# Swapping side chains on a minibinder for a bacterial SDR oxidoreductase

A tyrosine stands out from one helix of the target, a bacterial NAD(P)-dependent oxidoreductase of the SDR family, offering both an aromatic face and a hydroxyl group. Nearby lie an open strand edge and a hydrophobic stretch of helix. The starting design, a 63-residue minibinder, laid a long helix across this surface and paired a strand with that edge.

Target sequence: MFPKIDEGPPNLTNKIDYEISANLTAPVKLSRLLLPVLMKSKNNAIVNISSRLFIAPKKSASVYCETKSAIHSFTKTLRYQLENTGTKVFEIIPALVETPMTAGRGKSKISPEQLTDEFMRNFKADKFESYIGKTKLLKLLNRLSPKFTDKTMKNGI

Starting binder: MFEFDADGGFEKEEKELRRLLRKVLVKFFKEKYPDADVRAVESDKGEPVVSASESGNIVINEV

All structures and outcomes here were predicted by a model, and none was tested experimentally. Each trial made one or more swaps in the running best binder.

## Trial 1: G8S

With G8S, the design was expected to be a stronger binder and became the running best. The glycine, early in the binder's helix, had no steady partner, and serine only grazed target S60. The contacts hardly explain the gain, although replacing a flexible glycine may have steadied the helix.

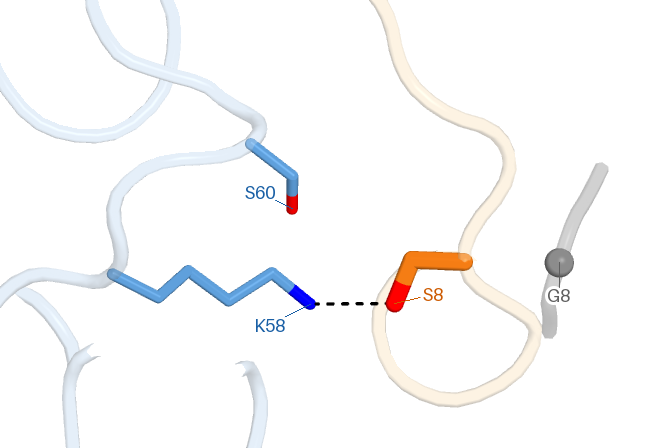
G8S beside target K58 and S60, with the old side chain in gray, the new one in orange and target residues in blue. In every panel, a dashed line is a polar contact in that particular model; some don't hold up in repeat predictions, and the text doesn't count them.

## Trial 2: A6Y + L17N + N61I

A6Y + L17N + N61I gave a predicted stronger binder, and all three swaps were carried forward. In the helix, L17 had rested against target V97, whereas asparagine hydrogen-bonded to the backbone of target A95 and V97. An amide suits a loop with exposed backbone groups. The binder's loop residue Y6 reached target L12, K15 and E19. On the strand, I61 traded a hydrogen bond to target N48 for nonpolar contact with L30 and I46. No swap could be credited individually.

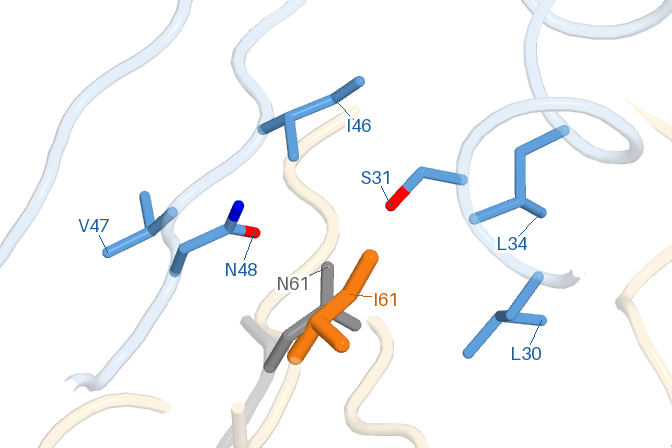
N61I among target L30, S31, L34, I46, V47 and N48.

## Trial 3: L21I + F28R + G56L

A stronger binder was also expected from L21I + F28R + G56L, which became the running best. The helix residue I21 kept leucine's contacts with target I49, P94 and L115 and added V97. Farther along, R28 stayed against target M120, as phenylalanine had, and formed a salt bridge with D117. Arginine plausibly fitted because its stem can cover a greasy surface while its tip meets an acid. L56, on the strand, settled against target N43.

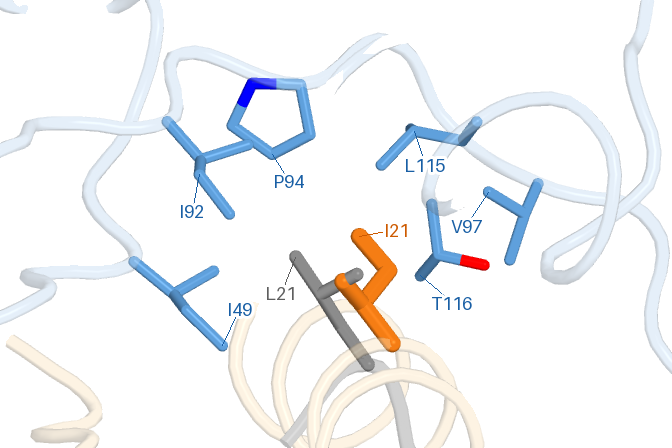
L21I with target I49, I92, P94, V97, L115 and T116.

## Trial 4: F10D + F29G + V59A

F10D + F29G + V59A was expected to make a weaker binder and was dropped. D10 gained a salt bridge with target K58 but lost the ring's contacts with L53 and Y64. Glycine at 29 vacated the patch formed by target V47, F119, M120 and F123, and may also have loosened the helix. A59 preserved the strand pairing and the contact with target L38, so the helix swaps seem the likelier cause.

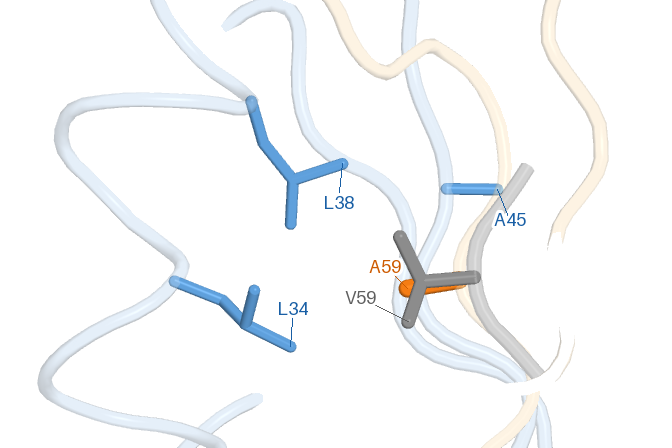
V59A near target L34, L38 and A45.

## Trial 5: I21V + F29I + I61V

The prediction for I21V + F29I + I61V was a weaker binder, leaving the running best unchanged. Each swap shrank a hydrophobic side chain. V21 no longer reached target P94 or V97, I29 retained only target M120, and V61 lost target L30 while keeping its backbone bonds. Together, these modest trims probably left the interface underfilled.

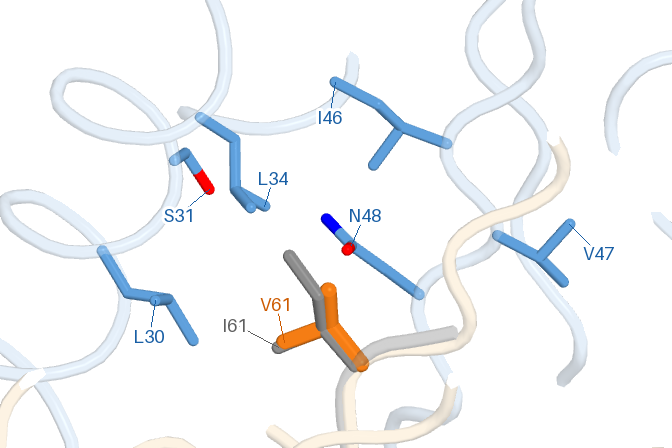
I61V with target L30, S31, L34, I46, V47 and N48.

## Trial 6: E14D + R28F + S51E

E14D + R28F + S51E was set aside as a predicted weaker binder. The helix residue E14 had hydrogen-bonded to target S51 and formed a salt bridge with R52. Aspartate, one carbon shorter, lost both and bonded to target Y64, the exposed tyrosine. F28 gave up the salt bridge to target D117, and either lost charge pair could have mattered. The binder's own position 51, in a loop, only skimmed target V37 before and after.

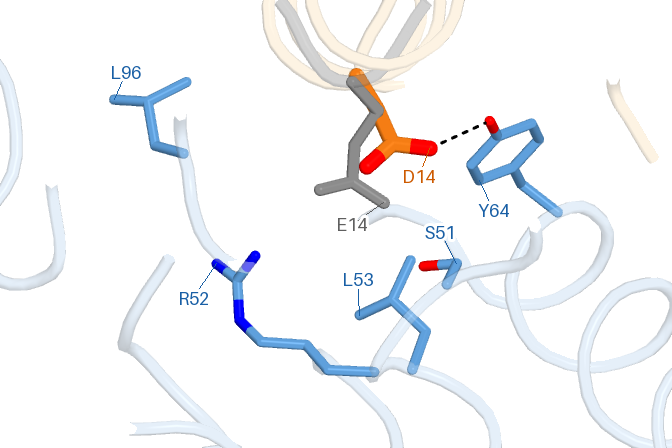
E14D beside target S51, R52, L53, Y64 and L96.

## Trial 7: D7L + L56N + I58L

After D7L + L56N + I58L, the design was expected to be a weaker binder and was not kept. The loop residue D7 had paired with target K58 and hydrogen-bonded to S60, which a leucine side chain cannot do. Binder F4 also lost backbone bonds to target A61 and S62. The strand swaps added contacts, N56 with target S41 and K42 and L58 with target N44 and A45, but these apparently did not compensate.

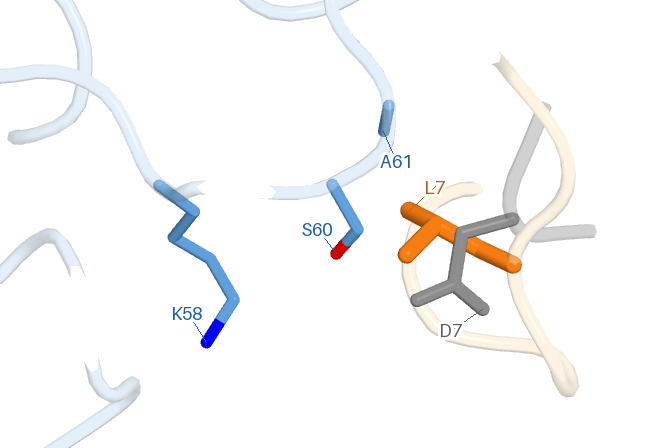
D7L near target K58, S60 and A61.

## Trial 8: Y6I + F29L + E62D

Y6I + F29L + E62D left predicted binding about the same, so the running best stood. Y6 had by then been touching only target E19, and isoleucine added K15 and V63. L29 kept just target M120 from phenylalanine's patch, while position 62 remained marginal to the interface. Gains in the loop may have offset losses along the helix.

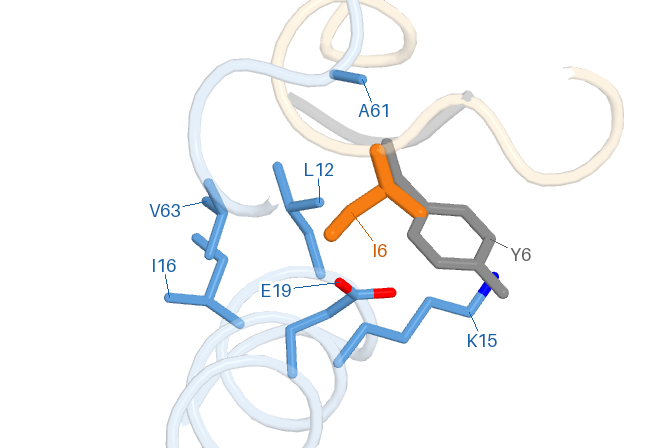
Y6I with target L12, K15, I16, E19, A61 and V63.

## Trial 9: R22L + L25V + I58Q

A much weaker binder was expected from R22L + L25V + I58Q, and the swaps were discarded. L22 made closer contact with target I49, but V25 held target F119 while losing T116, and the strand residue Q58 found no steady partner. The whole binder shifted position. Valine is shorter than leucine and less comfortable in a helix, which may have contributed, though its effect was not isolated.

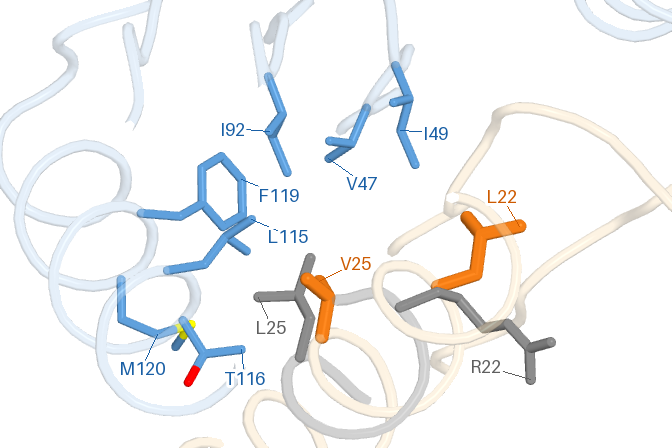
L25V and R22L with target V47, I49, I92, L115, T116, F119 and M120.

## Trial 10: E14D + S55E + V59P

E14D + S55E + V59P produced a predicted weaker binder and went no further. V59 had made backbone hydrogen bonds with target A45 and V47. Proline, which lacks an amide hydrogen, lost that pairing, and the binder moved on the target. D14 again missed target R52, and the loop residue E55 lost serine's backbone bond to target S41, so the damage may have had several sources.

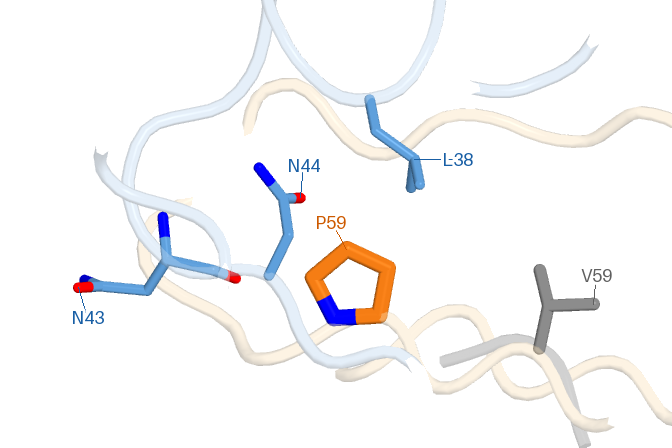
V59P near target L38, N43 and N44, with the old binder laid onto the new pose.

## Trial 11: Y6A + K12R + I61Q

Y6A + K12R + I61Q was expected to yield a stronger binder and became the running best. Q61 kept the strand pairing and exchanged contact with target L30 for hydrogen bonds to S31 and N48. Glutamine's length seems to have let it reach both, where the starting asparagine bonded only to the latter. Position 6, restored to alanine, left target E19 and made a backbone bond with S60, while binder D5 engaged target A61 and S62. Position 12 had no lasting contact either way.

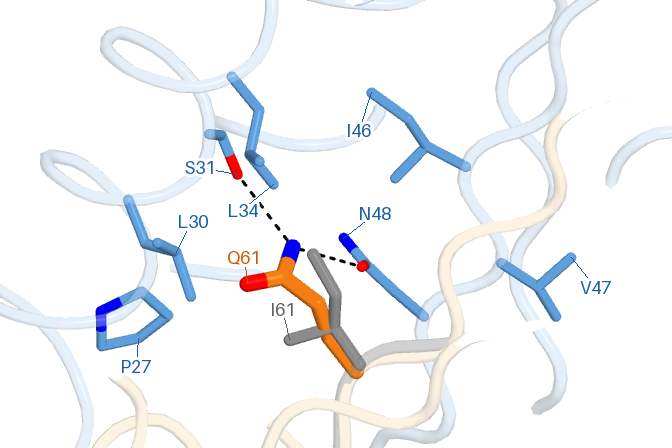
I61Q among target P27, L30, S31, L34, I46, V47 and N48.

## Trial 12: N17L + R28F + N57P

With N17L + R28F + N57P, the expectation was a far weaker binder, and the running best stayed. The two helix reversions removed the hydrogen bonds to target A95 and V97 and the salt bridge to D117. On the strand, P57 lost asparagine's bonds to target S41 and N44 and its backbone pairing with N43. Losing polar anchors in separate regions at once may explain the size of the drop.

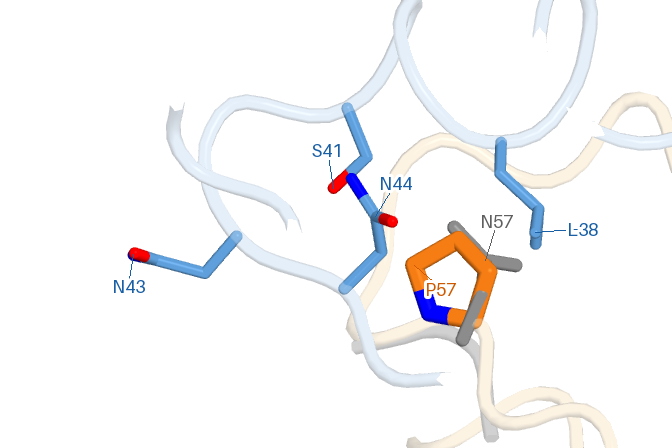
N57P beside target L38, S41, N43 and N44.

## Trial 13: F29M

F29M was expected to make neither a stronger nor a weaker binder and was not adopted. Methionine kept target M120 and F123 but lost V47 and F119. This lone swap suggested that a long, flexible hydrophobic side chain could stand in for the ring.

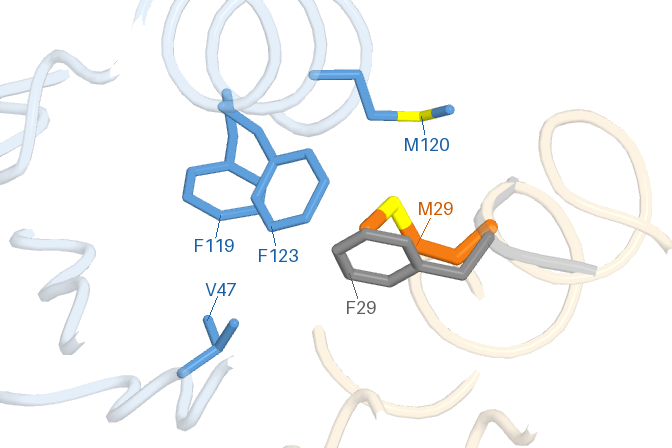
F29M with target V47, F119, M120 and F123.

## Trial 14: E14M + Y33F + I60V

The design carrying E14M + Y33F + I60V was passed over as a predicted weaker binder. M14 leaned on target L96, abandoning glutamate's polar links to S51, R52 and Y64. F33 still met target F123, and V60 still met target I49, making position 14 the likeliest source of the loss.

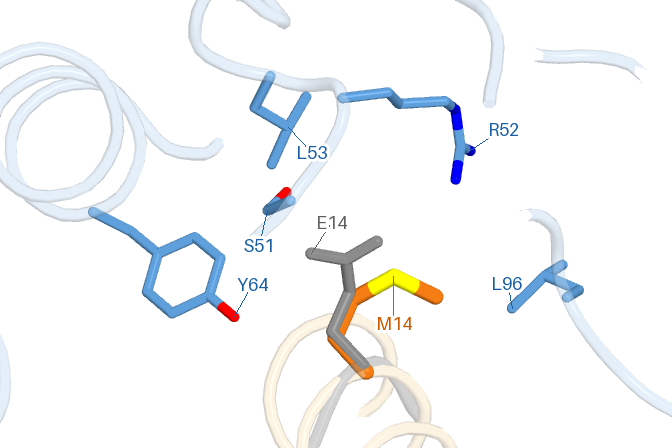
E14M among target S51, R52, L53, Y64 and L96.

## Trial 15: L25P

L25P alone was expected to give a much weaker binder and was rejected. Proline kept target T116 but lost F119. Distant hydrogen bonds vanished too, from binder D7, E14 and N17 to target S60, S51 and A95, respectively. A proline within the helix probably distorted the element that positioned those residues.

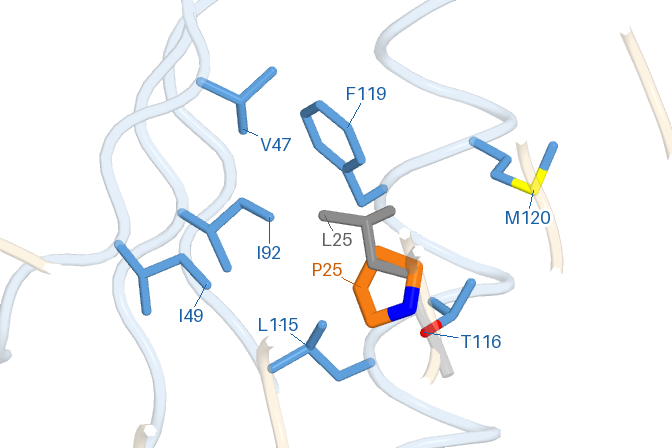
L25P with target V47, I49, I92, L115, T116, F119 and M120.

## Trial 16: K32E

Predicted binding was essentially unchanged by K32E, which was not retained. At the helix's end, lysine had sat near the like-charged target K124. Glutamate turned that into a salt bridge and still touched target M120. The better charge match may have counted for little because water screens charges at an interface's rim.

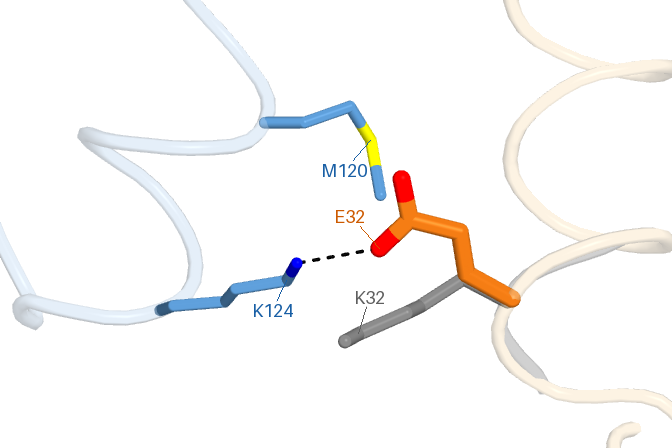
K32E beside target M120 and K124.

## The overall best design

The best design came from trial 11 and was expected to be a far stronger binder than the start, with a confidently modelled interface. It carried G8S + K12R + L17N + L21I + F28R + G56L + N61Q.

Final binder: MFEFDADSGFEREEKENRRLIRKVLVKRFKEKYPDADVRAVESDKGEPVVSASESLNIVIQEV

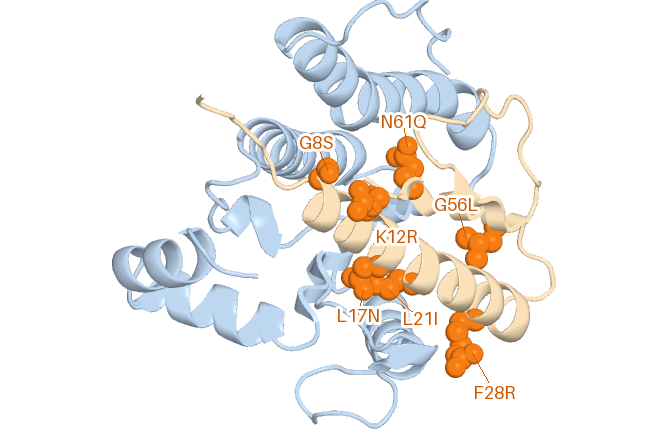
The final complex, with the target in pale blue, the binder in pale orange and side chains that differ from the start as orange spheres.

## What this target wants

The predictions favored an unbroken binder helix with well-filled hydrophobic contacts: F10 against target L53 and Y64, I21 against target I49, P94, V97 and L115, L25 against target F119, and phenylalanine or methionine at 29 against target M120 and F123.

Around these, they favored polar side chains of matching reach. Binder D7 paired with target K58, E14 with target S51, R52 and Y64, N17 with the backbone of target A95 and V97, and R28 with target D117. Binder positions 57, 59 and 61 supplied backbone pairing to the target's strand edge, with amide side chains at 57 and 61 adding hydrogen bonds. Most of these preferences were inferred from grouped swaps.

The predictions argued against proline in the helix or pairing strand, trimming several hydrophobic side chains together, shortening E14, and replacing these polar anchors on the loop and helix with nonpolar residues.